The starting design is a helical minibinder of 63 residues that lies across strands and loops of its target, a bacterial PD(D/E)XK endonuclease domain-containing protein, possibly represented by just one domain.

Target: MPRLDTRLEAEGAEFLVLGQLLLHKIASYKTYTNMPGYDLVATNPESNKSAMVQVKSRWRTGAAAFPIKNFGCDFVVVVLLNRGSKDGKKEVLPPRYYIFPVEIIRCAPRSKDWGKVNLKDIPNFQEYEEKWHLISDFLGDQNA

Starting design: SLREEIIRTIRKIRRSIRNIRENKRKVREARDGRRKFADMILLGQTEQYLRLLIAYLIWLLAQ

Computed backbone of the complex, before any changes:
């Protein structure tokens, strides 16, 4: 059923983002709760700060619009999973990660049908690709 | 130097104790469940960080 497949895709994206955060030395944790608004908590106990991180993903290669209705977080990380297409005609590519402060997404143009934000409608969206330092800077990490 | 590392570690311990007090207050006074949960995670991490700092200081003093 589409609902089960969608849940598996979202869970996979959350683990990918968690892995990326940890590899960037940002101590982070999956919530494993039905907490609306975010999926991960990033922390810095030295600076005494935390960040609520929401993960959004698109499975299909080339898809770039995602629904979002809860902005109770500090960051939205968008993962383009690039897993091809059901008909096999689209290529499987490496995932791409975009790190947005939530206000960028809150202010973005939104479709009226499902409240979708399209990455290409975000001004200069490419400048957010792989910008994991936005999260570490928020956490007070002094990258000395 | 070993002396400098001991002093630095003591400063981190003092800061961590203050942070734990502040985190406990934030969790107690939180009005938003989402922020409260994130602060509870941070509190646990700050408490563990303090335990690690104390263990490290004990190790340094044994050198």
């Amino acid at each position: 059923m589409p609902r089960l497949d969608t849940r598996l895709e979202a869970e996979g994206a959350e683990f990918l983002v968690l892995g990326q955060l940890l590899l960037h030395k940002i101590a982070s944790y999956k919530t494993y709760t039905n907490m609306p608004g975010y999926d991960l908590v990033a922390t810095n106990p030295e600076s005494n700060k935390s960040a609520m991180v929401q993960v959004k993903s698109r499975w299909r290669t080339g898809a770039a619009a995602f629904p979002i209705k809860n902005f109770g977080c500090d960051f939205v990380v968008v993962v383009l999973l690039n897993r091809g297409s059901k008909d096999g005609k689209k290529e499987v590519l490496p995932p791409r990660y975009y790190i947005f402060p939530v206000e960028i997404i809150r202010c973005a143009p939104r479709s009226k049908d499902w409240g979708k934000v399209n990455l290409k409608d975000i001004p200069n969206f490419q400048e957010y690709e792989e910008k994991w330092h936005l999260i570490s800077d928020f956490l007070g990490d002094q990258n000395a | 130097s070993l002396r400098e590392e001991i002093i630095r570690t003591i400063r981190k311990i003092r800061r961590s104790i203050r942070n734990i007090r502040e985190n406990k207050r934030k969790v107690r006074e939180a009005r938003d469940g989402r922020r409260k949960f994130a602060d509870m995670i941070l509190l646990g991490q700050t408490e563990q960080y303090l335990r690690l700092l104390i263990a490290y200081l004990i190790w340094l003093l044994a050198q």

Every structure and binding effect described here is predicted by computer, not measured.

The binder's second helix makes most of the contact, through R35, F37, A38, I41, L42, Q45 and Y49. R34 joins in from the preceding loop, and R15, N19 and N23 from the first helix. Each candidate applies one or more swaps to the incumbent, the best design so far.

## Candidate 1: A38I

In the second helix, A38 rests against target V41 and M52. What happens with a bulkier isoleucine?

Computed binding is about unchanged, and the starting design stays. Isoleucine also reaches target Y38, but gains and losses elsewhere may cancel, one loss being the salt bridge from binder R35 to target D74.

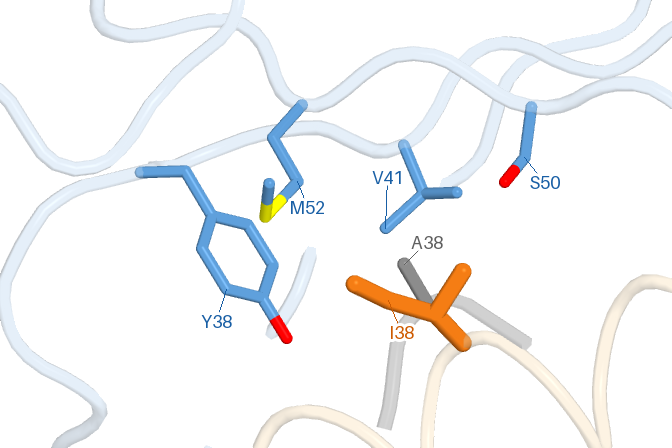
A38I beside target Y38, V41 and M52, with the old side chain gray, the new one orange and target residues blue. These views use one predicted model apiece and draw its polar contacts as dashes; a bond that most other predictions lack is treated as absent in the text.

## Candidate 2: R34Y, Q45S, Q48E

Binder R34 touches target M35, Y38 and G72, Q45 hydrogen-bonds to target Y29, and Q48 has no steady partner. How do tyrosine, serine and glutamate fare in their respective places?

They bring a predicted gain, and this becomes the incumbent. Y34 keeps a backbone hydrogen bond to target Y38 and adds contact with P36 and G37, while S45 hydrogen-bonds to target T43 instead of Y29. A flat ring may suit that target loop, but no single swap can take the credit.

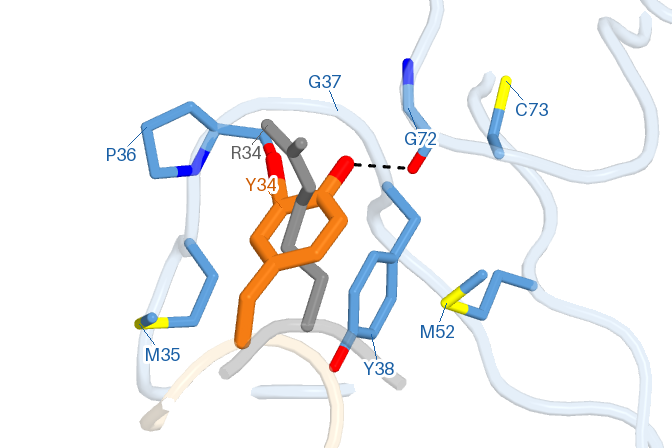
R34Y with target M35, P36, G37, Y38 and G72.

## Candidate 3: L42Y

Binder L42 sits mid-interface against target T43, N48, K49 and S50. Does tyrosine suit this spot?

The result is a large predicted loss, so leucine stays. No reliable bound arrangement emerges, perhaps because a rigid ring cannot fit where leucine does.

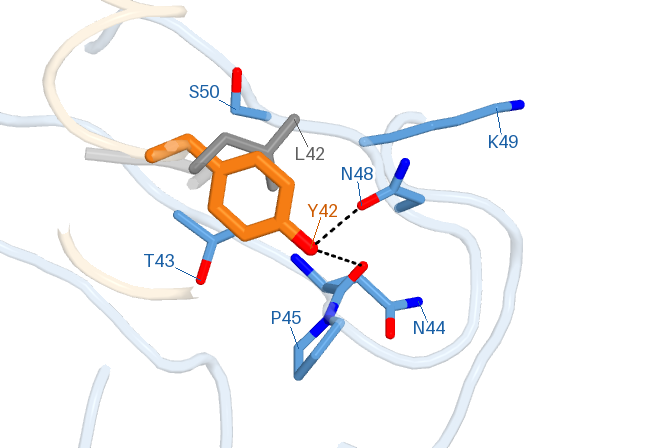
L42Y with target T43, N48, K49 and S50.

## Candidate 4: L42W

What if that leucine, lying on target T43 and N48 through S50, becomes tryptophan?

Computed binding goes down sharply, and the swap is dropped. The model again cannot place the binder with confidence. Both aromatic results suggest that room here is limited.

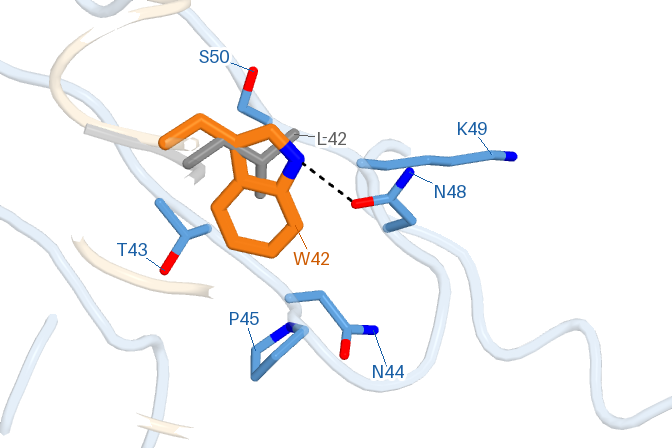
L42W with target T43, N48, K49 and S50.

## Candidate 5: Y49M

Farther along the second helix, Y49 lies against target P45 and E46. How does methionine compare?

It makes a far poorer predicted binder, with no dependable placement, and tyrosine remains. Aromatic rings often stack well on proline, and a flexible chain probably lacks the broad face needed.

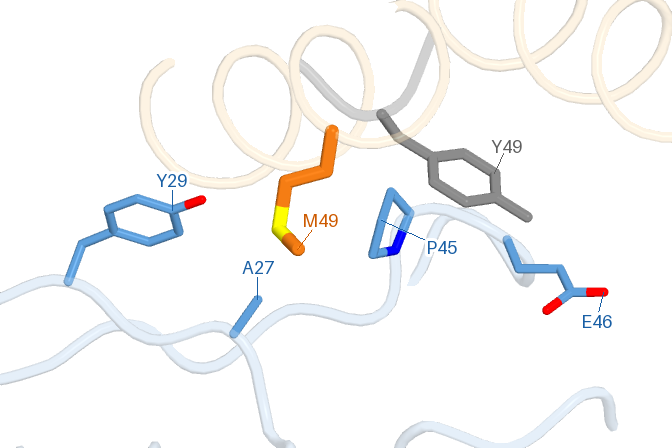
Y49M, overlaid on the earlier design's pose, near target Y29, P45 and E46.

## Candidate 6: I41K

Binder I41 contacts Y29 and V41 on the target's strands. What does lysine do here?

The candidate is much less likely to bind, by the model, and is set aside. Its contacts are uncertain, but burying a charge against this largely nonpolar patch is probably costly.

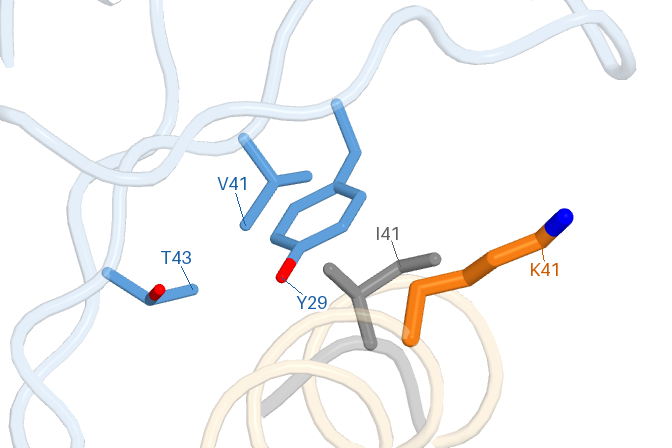
I41K, overlaid on the earlier design's pose, near target Y29, V41 and T43.

## Candidate 7: F37S

Early in the second helix, F37 leans on target T31 and Y38. What follows from trading its ring for serine?

The swap is predicted to boost binding and is carried forward. S37 only grazes target T33, M35 and Y38, and binder Y34 loses contact with target G37. These contacts do not explain the gain, though the ring may have crowded this corner.

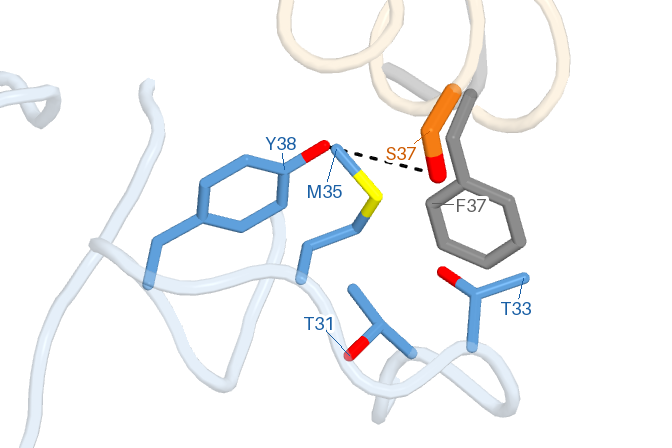
F37S with target T31, T33, M35 and Y38.

## Candidate 8: A38I

Binder A38 now touches target M52 and makes a backbone hydrogen bond to target Y38. How does isoleucine fare in this setting?

This time there is a large predicted loss, with no trustworthy pose, and alanine stays. The intervening swaps may have seated the helix so that a branched side chain no longer fits.

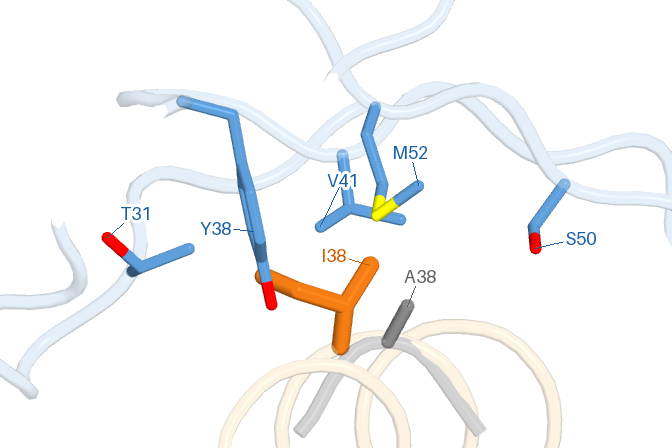
A38I, overlaid on the earlier design's pose, near target Y38, V41 and M52.

## Candidate 9: K26T, R35L, I41V

K26 in the first helix has no lasting target contact, binder R35 brushes target M52, and I41 meets target Y29, T31 and V41. What if they become threonine, leucine and valine?

Computed binding falls steeply, and none is kept. The model finds no convincing complex. Valine may be too short to fill isoleucine's place, but the other swaps could also be responsible.

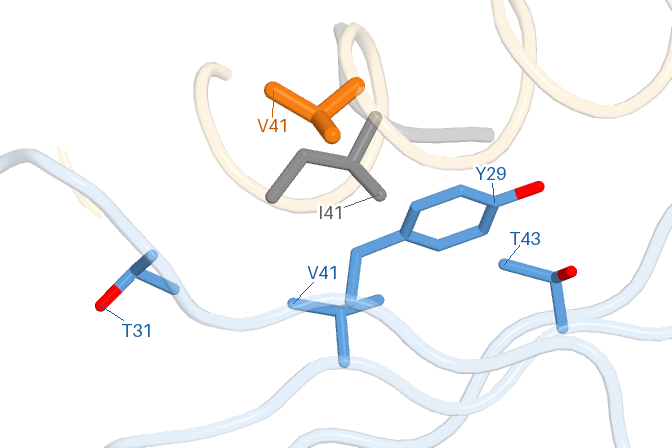
I41V, overlaid on the earlier design's pose, near target Y29, T31 and V41.

## Candidate 10: N19D

From the first helix, N19 touches target N48. Does aspartate, similar in shape but negatively charged, change anything?

It is predicted to diminish binding greatly, so asparagine stays. D19 still touches N48, and that contact offers no explanation. Repulsion from nearby target E46 is one possibility.

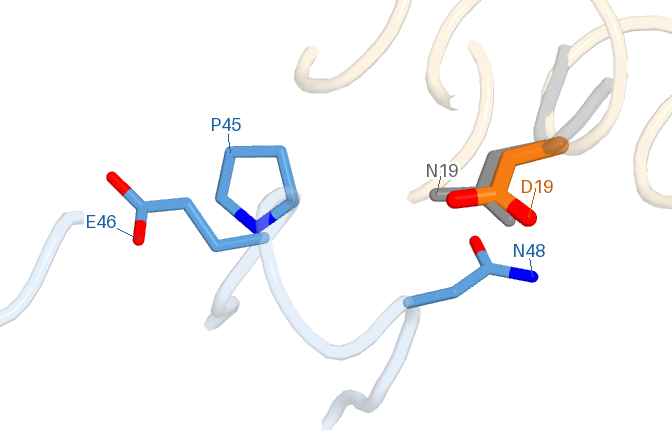
N19D with target P45, E46 and N48.

## Candidate 11: N19D, Y34F, S45N

Binder N19 meets target N48, Y34 covers target M35, P36, Y38 and G72, and S45 hydrogen-bonds to target T43. How do aspartate, phenylalanine and asparagine behave together?

They give a much poorer predicted binder, and the incumbent holds. D19 keeps its contact, and N45 hydrogen-bonds to both target Y29 and T43. F34 retains Y38 but trades its other partners for target M52. Since N19D alone causes a large predicted loss, the other two cannot be judged separately.

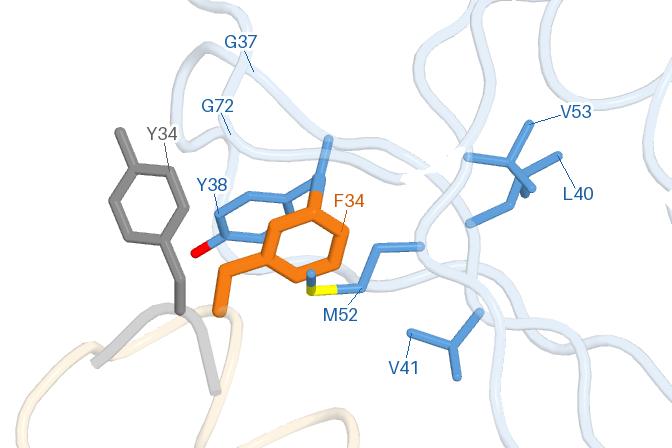
Y34F with target G37, Y38, M52 and G72.

## Candidate 12: Y34R

In the binder's loop, Y34 lies among target M35, P36, Y38 and G72. What does restoring the original arginine do?

By the model, binding becomes far less likely, with no clear docking position, so tyrosine is retained. This isolates one swap from candidate 2 and suggests that the incumbent relies on the ring's fit among the target loops.

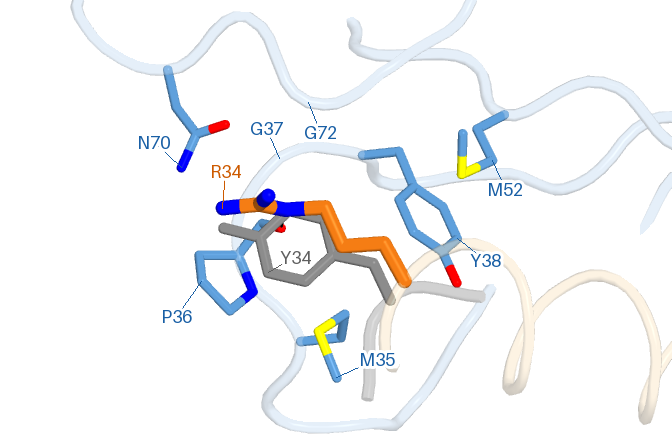
Y34R with target M35, P36, Y38 and G72.

## Candidate 13: S37P

Binder S37 makes only glancing contact with target T33, M35 and Y38. What does proline do at this point in the helix?

Computed binding goes up, making this the incumbent. P37 settles against target T33 and M35, and binder A38 gains packing against target Y38. Proline is often tolerated in a helix's first turn, and here it may stiffen the backbone while offering a compact nonpolar surface.

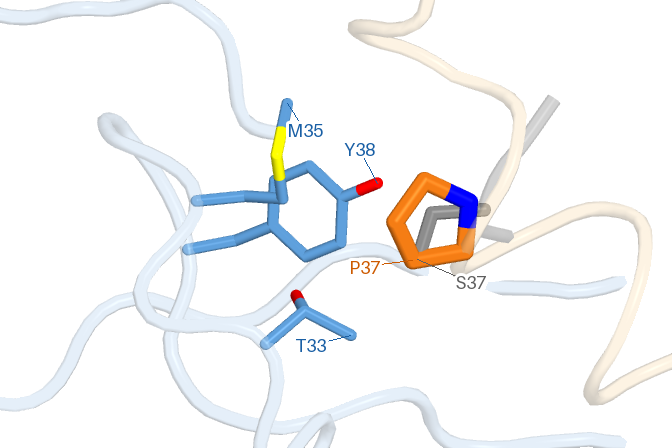
S37P with target T33, M35 and Y38.

## Candidate 14: A38I

Next to the proline, binder A38 nestles against target Y38, V41 and M52. How does isoleucine do with this neighbour?

The predicted loss is large, and alanine is kept. The binder cannot be placed reliably, which fits the idea that this space now holds little more than a methyl group.

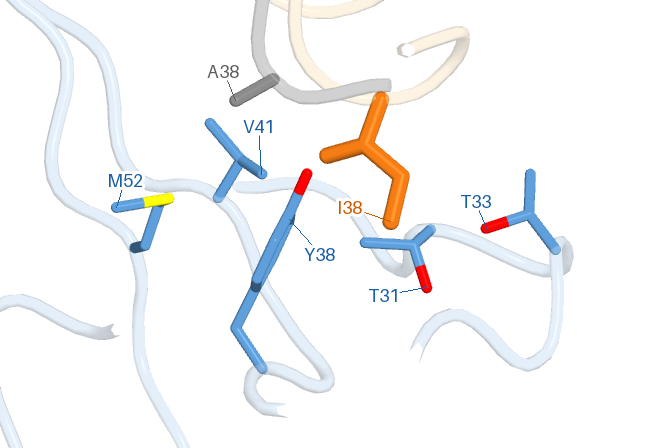
A38I, overlaid on the earlier design's pose, near target Y38, V41 and M52.

## Candidate 15: E47I

E47, on the second helix, makes no consistent contact with the target. Does a swap to isoleucine matter?

It is predicted to diminish binding severely, and glutamate stays. I47 has no steady target partner either, so the contacts leave this unexplained. An effect on the binder's own fold or charge is possible.

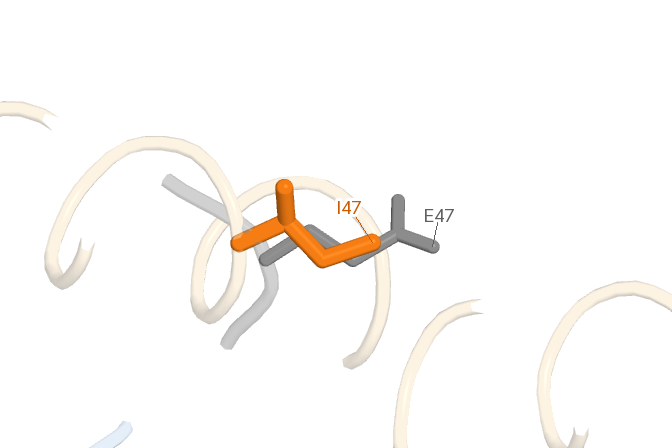
E47I, with no target residue near enough to draw.

## Candidate 16: Y34L, I41W, S45L

Binder Y34 now hydrogen-bonds to target N70 and the backbone of G72, besides its backbone bond to Y38. I41 rests on target Y29, T31 and V41, and S45 bonds to target T43. What comes of leucine, tryptophan and leucine in their places?

The candidate is a far poorer predicted binder, lacks a credible pose and is discarded. Leucine side chains cannot make hydrogen bonds, and tryptophan may crowd the strands, but these effects cannot be separated.

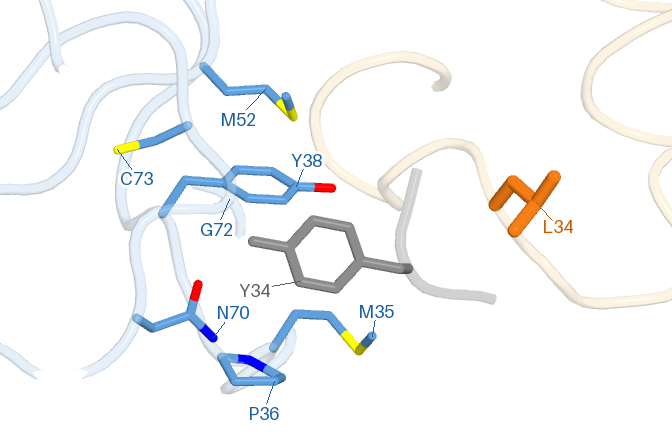
Y34L, overlaid on the earlier design's pose, near target P36, Y38, N70 and G72.

## Candidate 17: P37Y

Binder P37 sits on target T33 and M35. How does tyrosine compare?

Computed binding goes down, and proline stays. Y37 additionally reaches target T31 and Y38, binder R35 forms a salt bridge with target D74, and Y49 hydrogen-bonds to target E46. However, binder Y34 loses its bond to target G72, while A38 and I41 lose packing on target Y38 and T31, respectively. The ring may nudge its neighbours out of place.

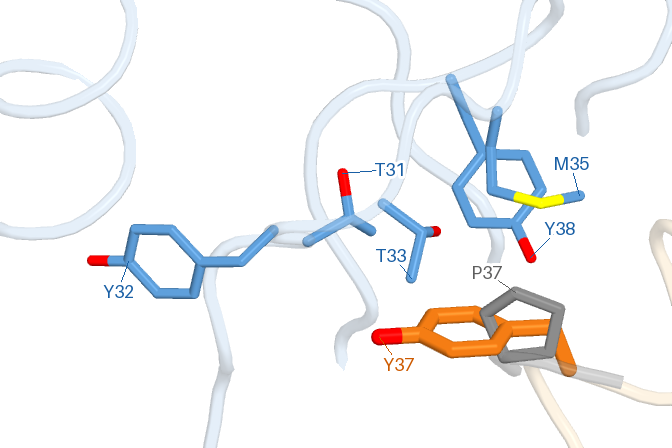
P37Y with target T31, T33, M35 and Y38.

## The resulting design

The best design overall is candidate 13, a far better predicted binder than the start. It carries R34Y, F37P (by way of serine), Q45S and Q48E, and its interface is modelled with confidence.

Final design: SLREEIIRTIRKIRRSIRNIRENKRKVREARDGYRKPADMILLGSTEEYLRLLIAYLIWLLAQ

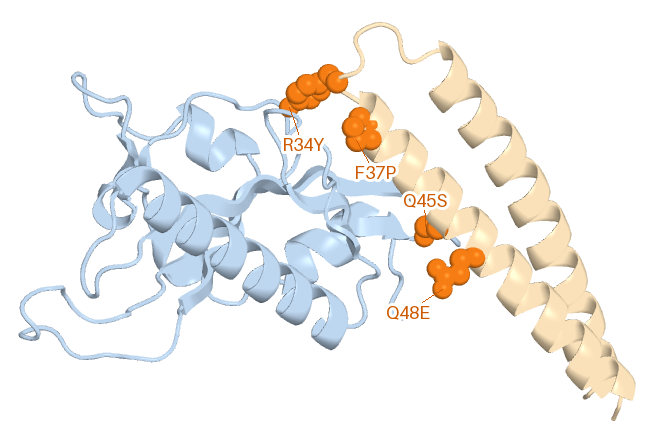
The whole final complex, with the target pale blue, the binder pale orange and side chains that differ from the start as orange spheres.

The predictions favor a binder whose loop and second helix carry the interface. They prefer tyrosine at 34, packing and hydrogen-bonding among the target's loops, followed by compact residues: proline at 37 and alanine at 38. On the target's strands they favor medium-sized aliphatic side chains, isoleucine at 41 and leucine at 42, with tyrosine at 49 against the loop at target P45. Serine at 45 supplies a hydrogen bond to target T43, though its separate value, like that of glutamate at 48, is untested.

They argue against aromatic rings at 37 or 42, lysine at 41, methionine at 49, aspartate at 19, and isoleucine at 38 once its surroundings have changed. They also favor glutamate over isoleucine at 47, so even a position without steady target contact should not be assumed free to change.